# Side-chain replacements in a minibinder against an Ig-like domain-containing protein

Target sequence: MKRPVLLALALASPLLGGCRFNFVPLIPPATSVTLPTRITQAELKRAGEELRLSVTLDGRLEPGYLTVHWFDGSRDLGTDSVFLDAAKRTAELTLPAPAPGAYRAVLSFGGTVLRQVELYEVKP

Starting binder, 91 residues: MKIRFDLTKPGELDSDGNWLLYVFDAWEILDDGSLKKIGSVLIIQSKKDDDFMVIFLYFDNYSEHYIYTKKQAKKLIKLFKKKDPFIFEEQ

Predicted structure:
Amino acid sequence: MKRPVLLALALASPLLGGCRFNFVPLIPPATSVTLPTRITQAELKRAGEELRLSVTLDGRLEPGYLTVHWFDGSRDLGTDSVFLDAAKRTAELTLPAPAPGAYRAVLSFGGTVLRQVELYEVKP
Amino acid sequence: MKIRFDLTKPGELDSDGNWLLYVFDAWEILDDGSLKKIGSVLIIQSKKDDDFMVIFLYFDNYSEHYIYTKKQAKKLIKLFKKKDPFIFEEQ
Repeated sequence: MKRPVLLALALASPLLGGCRFNFVPLIPPATSVTLPTRITQAELKRAGEELRLSVTLDGRLEPGYLTVHWFDGSRDLGTDSVFLDAAKRTAELTLPAPAPGAYRAVLSFGGTVLRQVELYEVKP
Repeated sequence: MKIRFDLTKPGELDSDGNWLLYVFDAWEILDDGSLKKIGSVLIIQSKKDDDFMVIFLYFDNYSEHYIYTKKQAKKLIKLFKKKDPFIFEEQ
């Protein structure tokens, strides 16, 4: 059983700003943004000679494009886009990548960057 | 809690006119000196506004999005670029 005192302290602690990391208290932001759409899962995996990115969005999903900007280290590999709406909230995208690399995928929806996923591969 | 921020390539130009200027990896420095990745900070300059979006990525699947003014974003970037460990203490 959880003690009532612990529950009350837990409720008070998030209200006082102690949620996750304390990056934010160092320099307060001008405005907090509540995004209508957010990525709840993003995973980048190798499948043979390609990378596969799985993405799940949640929230109010206005019809729009999920855009993925691909990188290997500092090298820009280009972008891909997939149209999504409330009925289609998941996407799977692939990138030809026969060699190991330091891959990054920057994910945007409707022109707003939401997330980055990384796959750092060690070369033998 | 001691946190180290490392600038991670790339800062990128976005085709939609928003620029990902900085990515910082955030590492907890444990008592034995080892590092545990705890998150990342993405700093994006908006083409349409003078403001910056700062995205705090925690534990892979949680994120917070904030708007910083240019002045505030410059302060944040300068703080993260120090490269020496920051000591964050909650009061």

The site combines the strands of this Ig-like domain-containing protein with a hydrophobic loop that includes Phe21, Phe23, Leu26 and Ile27. Initially, the binder's sheet and helix cover the loop, its second and third strands reach target Gln116 and Glu118, and its fifth strand pairs with the target backbone at Thr31 and Val33.

All structures and effects described here are model predictions, plausible but untested by experiment. Each variant is compared with the working design, the best one up to that point, and replacements always refer to the binder.

## 1. K9D + H65I + Y66H

The K9D + H65I + Y66H variant shows reduced predicted binding. In the starting binder, loop residue Lys9 grazes target Arg104, while on the fifth strand His65 pairs with target Val33 and Tyr66 rests on target Ser32. The variant has no reliable pose, so the loss cannot be traced to a contact.

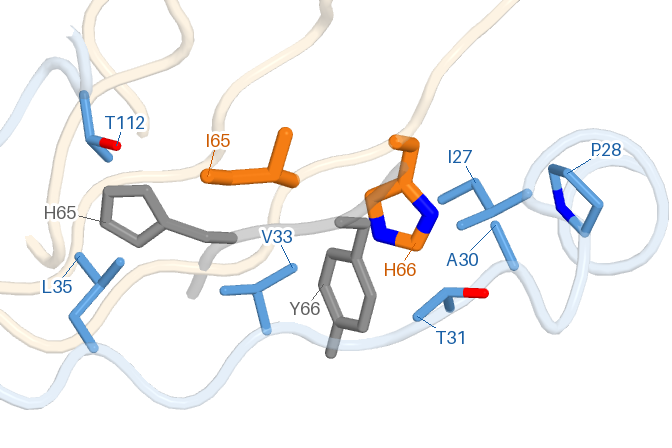
H65I and Y66H near target Thr31, Val33 and Leu35, with old side chains gray, new ones orange and target residues blue. Throughout, dashed lines are the polar contacts of just the one model drawn; only those that persist from model to model count as bonds in the text.

## 2. I3N + D25E + Q72S

Here is what I3N + D25E + Q72S does to this binder: it lowers predicted affinity. Binder Ile3 has no lasting target contact, and helix residue Gln72 only brushes target Pro28 to Ala30. Glutamate at 25 retains a negative charge where aspartate already sits near target Glu118. Again the pose is uncertain and the cause unresolved.

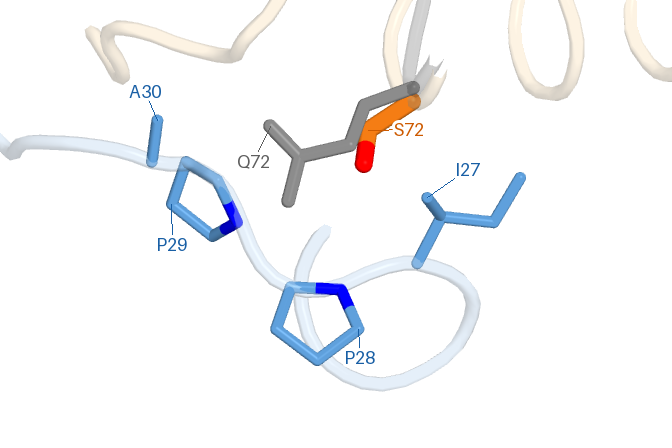
Q72S near target Ile27 to Ala30, with the variant superimposed on the earlier pose.

## 3. K37R + Y66W

In the K37R + Y66W variant, the modelled interaction is weakened. Binder Lys37, on the third strand, forms a salt bridge with target Glu118, and binder Tyr66 lies against target Ser32. The replacements preserve charge and aromatic character but add bulk, which may fit poorly. With no dependable pose to inspect, the starting binder remains the working design.

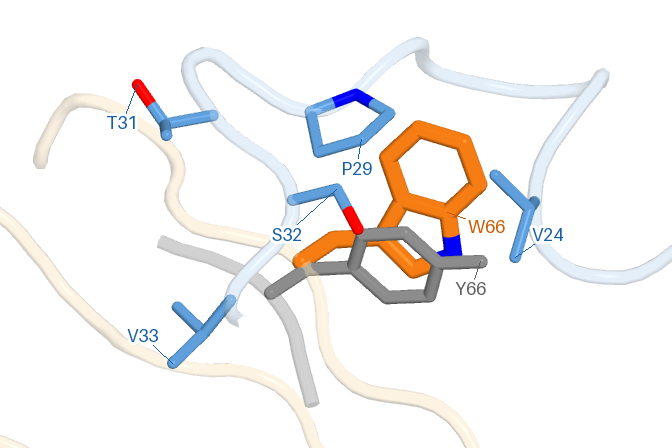
Y66W near target Val24, Pro29 and Ser32, with the variant superimposed on the earlier pose.

## 4. G11Y + T69P

In this binder, G11Y + T69P greatly boosts predicted binding. Binder Gly11 offers no steady contact from its loop, whereas tyrosine packs against target Phe71 and Ser74 and hydrogen-bonds to the backbone of target Gly73. Neither threonine nor proline at 69, on the fifth strand, holds a contact. The pose shifts, bringing binder Asp25 and Trp27 against target Tyr120.

A new aromatic anchor is a plausible explanation, although proline may also contribute by restricting the backbone. Both replacements enter the working design.

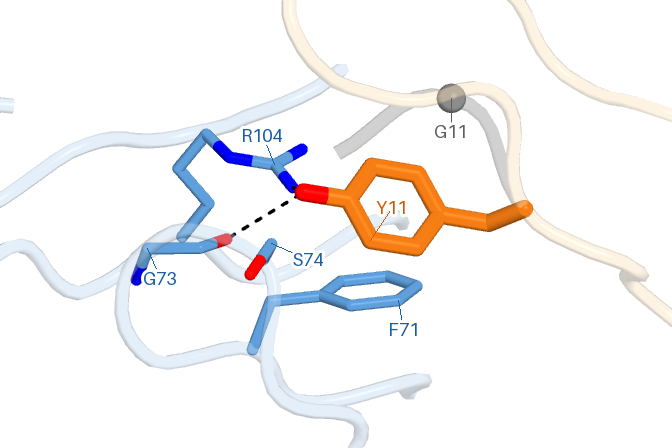
G11Y beside target Phe71, Gly73, Ser74 and Arg104.

## 5. L21S + V23A + E64Q

The L21S + V23A + E64Q variant shows essentially unchanged predicted binding. On the second strand, serine gives up the packing of Leu21 on target Val106, but binder Tyr11 and Leu13 now reach that residue and may compensate. Positions 23 and 64 are marginal contacts before and after. The replacements are not kept.

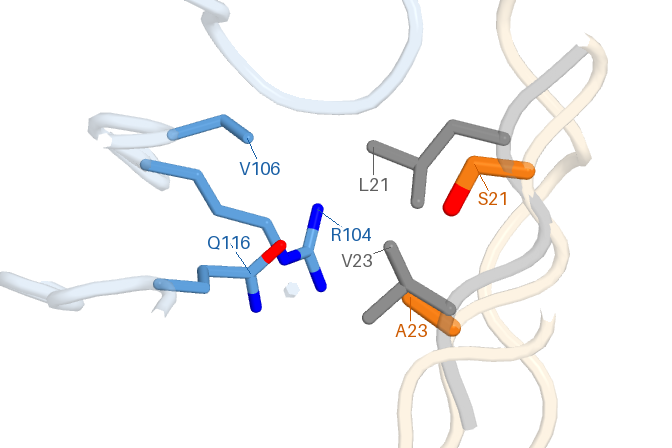
V23A and L21S facing target Arg104, Val106 and Gln116.

## 6. Y11K + V23L

Here is what Y11K + V23L does: it sharply lowers predicted affinity, and no reliable pose emerges. Lysine removes the ring that lay against target Phe71, while leucine enlarges a side chain that only skimmed target Arg104 and Gln116. The result fits an anchoring role for binder Tyr11, though leucine may share the blame.

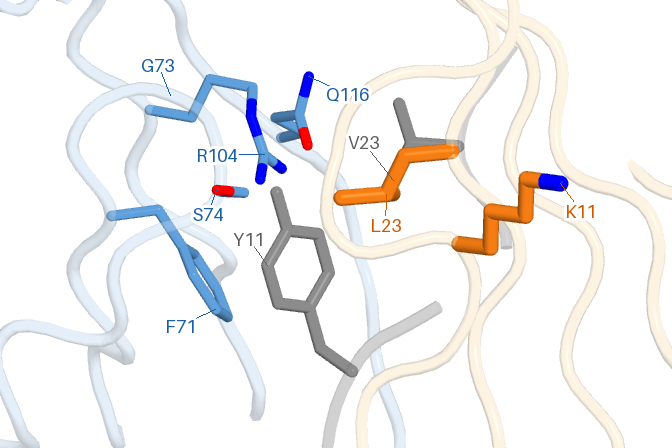
Y11K and V23L near target Phe71, Arg104 and Gln116, with the variant superimposed on the earlier pose.

## 7. V23I + N61G

In the V23I + N61G variant, the computed interaction is weakened. Binder Ile23 packs more fully on target Arg104, but glycine at loop position 61 loses the backbone hydrogen bond that Asn61 makes to target Arg115. The pose shifts, binder Asp25 and Trp27 leave target Tyr120, and binder Lys37 approaches the like charge of target Arg104. These costs may outweigh the added packing.

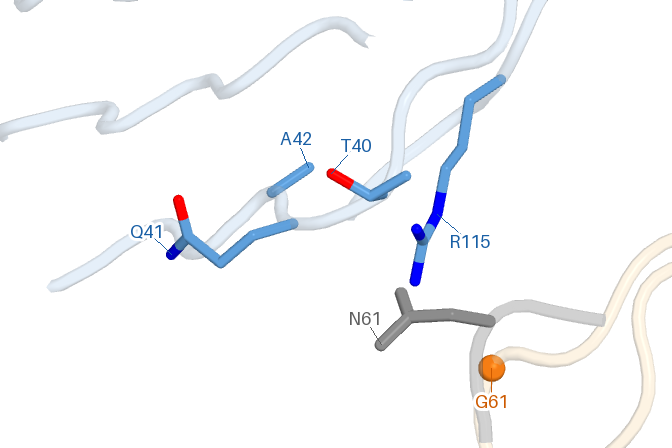
N61G near target Thr40, Gln41, Ala42 and Arg115.

## 8. I3V + L57Q

In this binder, I3V + L57Q boosts predicted binding. On the fourth strand, Gln57 keeps leucine's packing against target Arg115 and Gln116 and adds hydrogen bonds to target Glu118 and the Gln116 backbone. Valine at 3, like isoleucine, rests on target Phe21.

An amide seems well suited to this polar stretch, since it covers surface while satisfying polar groups, although its effect is not isolated. Both replacements join the working design.

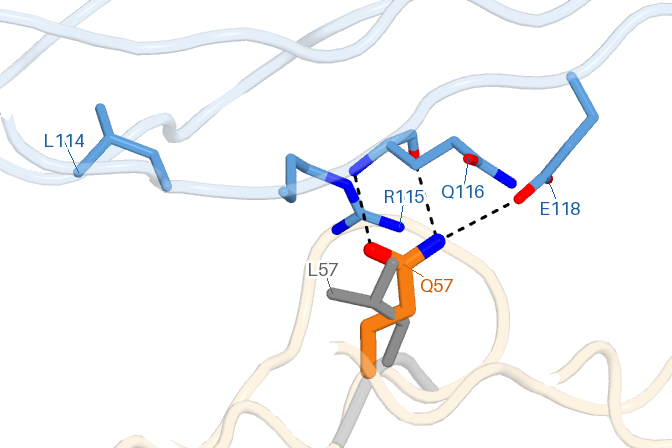
L57Q against target Leu114, Arg115, Gln116 and Glu118.

## 9. V23Q + L42N

The V23Q + L42N variant shows greatly reduced predicted binding. Binder Gln23 gains a hydrogen bond to target Arg104. On the third strand, however, Leu42 packs on target Arg115 and Gln116, whereas asparagine hardly reaches the latter. Binder Leu21 also leaves target Val106. An exposed hydrogen bond, which competes with water, probably cannot repay this lost packing.

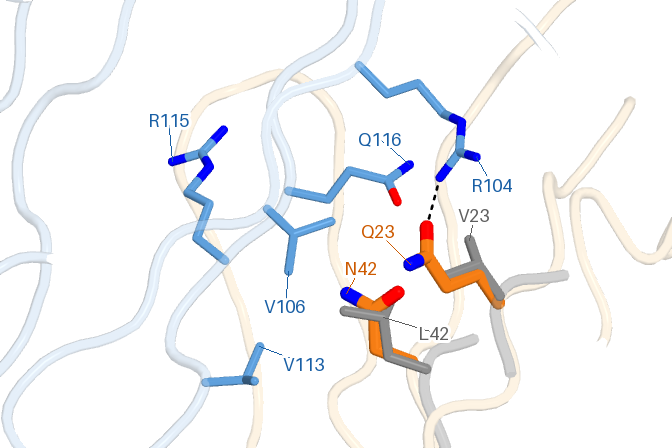
V23Q and L42N near target Arg104, Arg115 and Gln116.

## 10. K9T + Y68L + F88W

Here is what K9T + Y68L + F88W does: it lowers predicted affinity. Leucine at 68 retains target Ala30 but loses tyrosine's packing and backbone hydrogen bond at target Pro28. Binder Thr9 loosens the contact with target Ser74, and Trp88, on the sixth strand, exchanges target Leu26 for Phe23. Binder Tyr58 also loses its bond to target Asn22. A poorer grip on the target loop is a likely cause.

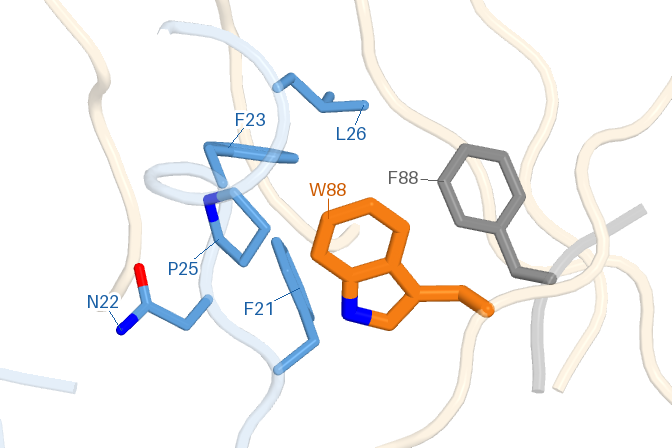
F88W beside target Phe21, Phe23 and Leu26.

## 11. A26G + F86V

In the A26G + F86V variant, the predicted interaction is preserved. Both side chains shrink, removing the contacts of binder Ala26 with target Phe23 and binder Phe86 with target Leu26. Binder Tyr68 also releases target Pro28, while binder Gln72 gains target Ile27. The lost contacts appear dispensable in this combination, but the working design stays as it is.

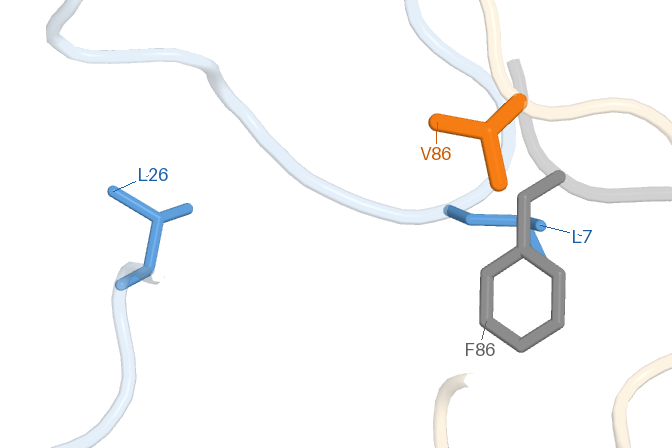
F86V near target Leu7 and Leu26.

## 12. V3L + L13P + H65Y

In this binder, V3L + L13P + H65Y reduces predicted binding. Binder Tyr65 keeps histidine's hydrogen bonds and adds packing on target Val33. However, Leu3 loses valine's contact with target Phe21, and Pro13 abandons a faint loop contact. The pose shifts, taking binder Tyr58 off target Asn22 and binder Phe88 off target Phe21. Disturbance along this loop may explain the decline.

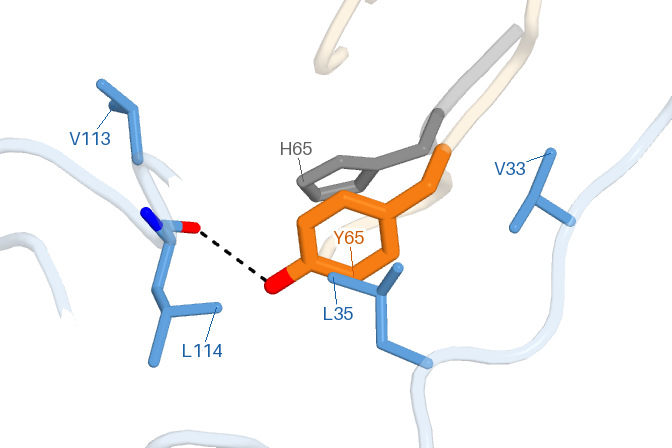
H65Y among target Val33, Leu35, Val113 and Leu114.

## 13. W27L + L79Q + F86L

The W27L + L79Q + F86L variant shows reduced predicted binding. Binder Trp27, on the second strand, covers target Tyr120 and Pro124, and the smaller leucine holds neither. In the helix, Gln79 loses leucine's packing on target Leu26. Binder Leu86 still touches that residue, which points to the other replacements as the likelier causes.

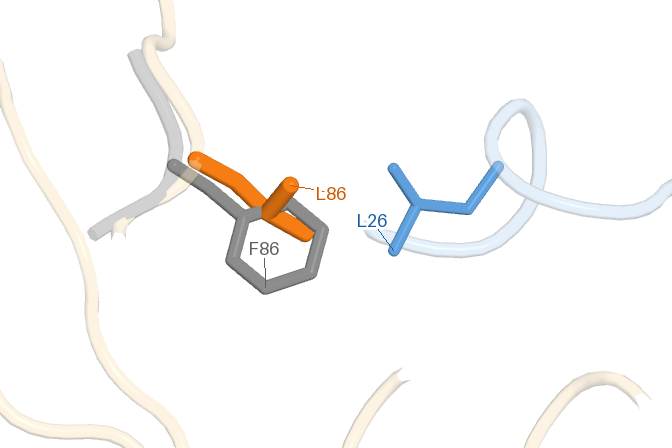
F86L beside target Leu26, with the earlier binder superimposed on the new pose.

## 14. V3I + L76Q + F80H

Here is what V3I + L76Q + F80H does: it lowers predicted affinity. In the helix, Gln76 trades leucine's packing on target Ile27 for packing and a backbone hydrogen bond at target Leu26, which His80 contacts as phenylalanine did. The pose shifts, and binder residue 3 moves from target Phe21 to Phe23. Polar side chains probably make a poorer cover for this hydrophobic patch.

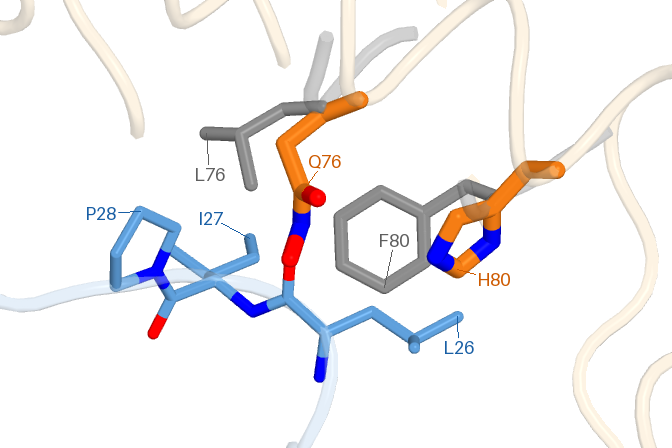
L76Q and F80H facing target Leu26, Ile27 and Pro28.

## 15. H65F + F86Y + E90P

In the H65F + F86Y + E90P variant, the modelled interaction is about as strong as before. Binder Phe65 keeps the strand pairing and contact with target Leu35, exchanging histidine's hydrogen bond to the target Leu114 backbone for packing on target Val33 and Leu114. Binder Tyr86 only grazes target Leu26, and position 90 has no steady contact either way. Gains and losses may cancel, and the variant is not adopted.

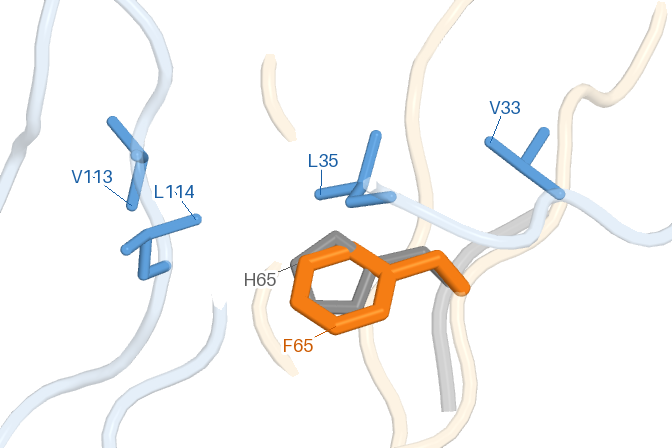
H65F among target Val33, Leu35, Val113 and Leu114.

## 16. V23I + H65F + F86I

In this binder, V23I + H65F + F86I boosts predicted binding. Binder Ile23 packs on target Arg104 and Gln116, which valine only brushed. Phe65 again lies against target Val33, Leu35 and Leu114, while Ile86 lets go of target Leu26. Binder Asp25 forms a salt bridge with target Arg104 and escapes the like charge of target Glu118, and binder Glu28 pairs with target Arg20.

V23I and H65F each appeared earlier in variants that brought no gain, so the benefit seems to depend on the combination. All three replacements enter the working design.

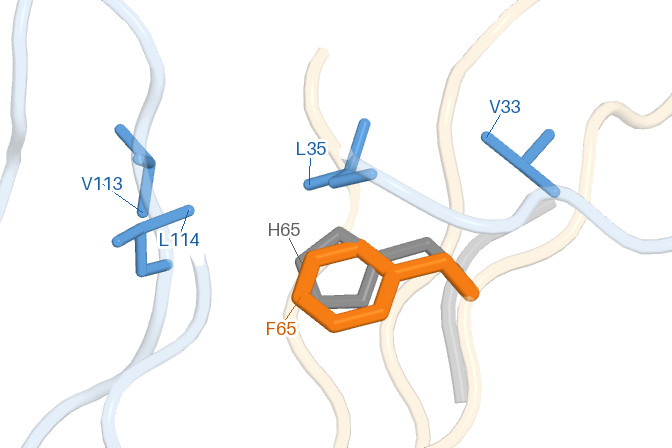
H65F with target Val33, Leu35, Val113 and Leu114 around it.

## 17. N18F + M53Q + E90P

The N18F + M53Q + E90P variant shows reduced predicted binding. Binder Phe18 reaches from its loop to target Gly111 and Val113, where asparagine had no steady contact, and position 53 remains marginal. Binder Glu90 now forms a salt bridge with target Arg20, which proline cannot replace, and binder Met1 and Glu28 lose that arginine too. This may explain why E90P was tolerated earlier, when Glu90 had no partner.

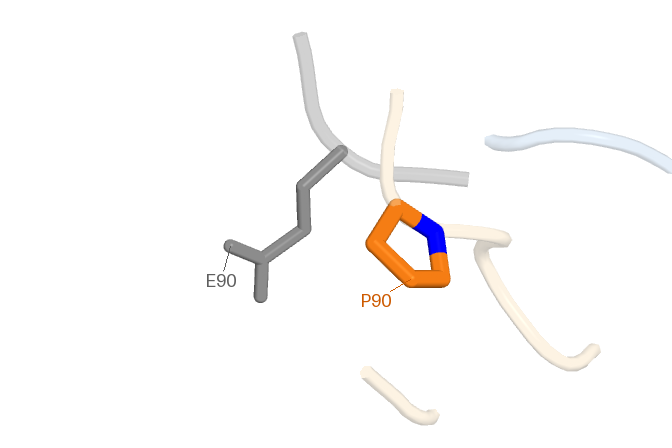
E90P, with the earlier binder superimposed on the new pose and no target residue close enough to draw.

## 18. N18F + L35E + E90P

Here is what N18F + L35E + E90P does: it lowers predicted affinity. Binder Phe18 packs on target Gly111 to Val113, and binder position 35, on the third strand, makes no steady contact as leucine or glutamate. Pro90 touches target Cys19, but the same contacts with target Arg20 disappear. The repetition implicates those losses, although N18F and E90P are not separated here.

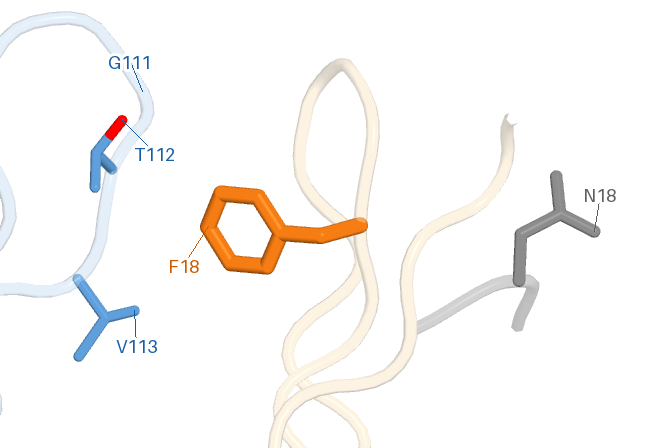
N18F near target Gly111, Thr112 and Val113, with the earlier binder superimposed on the new pose.

## The resulting design

Variant 16 is the best overall, with a confidently modelled interface and far stronger predicted binding than the start. It carries I3V + G11Y + V23I + L57Q + H65F + T69P + F86I.

Final sequence: MKVRFDLTKPYELDSDGNWLLYIFDAWEILDDGSLKKIGSVLIIQSKKDDDFMVIFQYFDNYSEFYIYPKKQAKKLIKLFKKKDPIIFEEQ

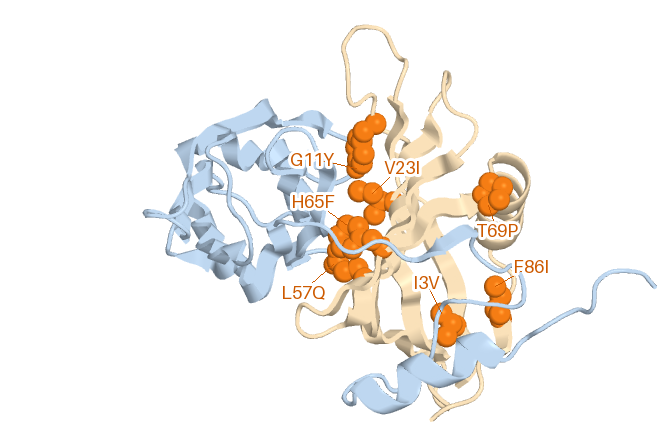
The final complex, with the target pale blue, the binder pale orange and side chains that differ from the start as orange spheres.

## What this target wants from a binder

The predictions favor hydrophobic cover for the target loop from Phe21 to Pro29, supplied by binder Phe56, Tyr58, Tyr68, Leu76 and Phe88. They also favor aromatic side chains at binder positions 11 and 27, facing target Phe71 and Tyr120. The binder's fifth strand should pair with the target backbone between Ala30 and Val33, with a ring at 65 against target Leu35 and Leu114.

Around target Arg104, Arg115 and Gln116, the preferred arrangement combines aliphatic packing from binder Ile23 and Leu42 with an amide at 57. Complementary charges complete the interface: binder Asp25 with target Arg104, binder Lys37 with target Glu118, and binder Glu28 and Glu90 with target Arg20.

The predictions argue against losing the rings at binder positions 11 and 27, placing polar residues at 42 or on the helix face formed by 76, 79 and 80, and removing the acidic partners of target Arg20. Position 86 is more forgiving. Because every variant combines replacements, each of these preferences is an inference.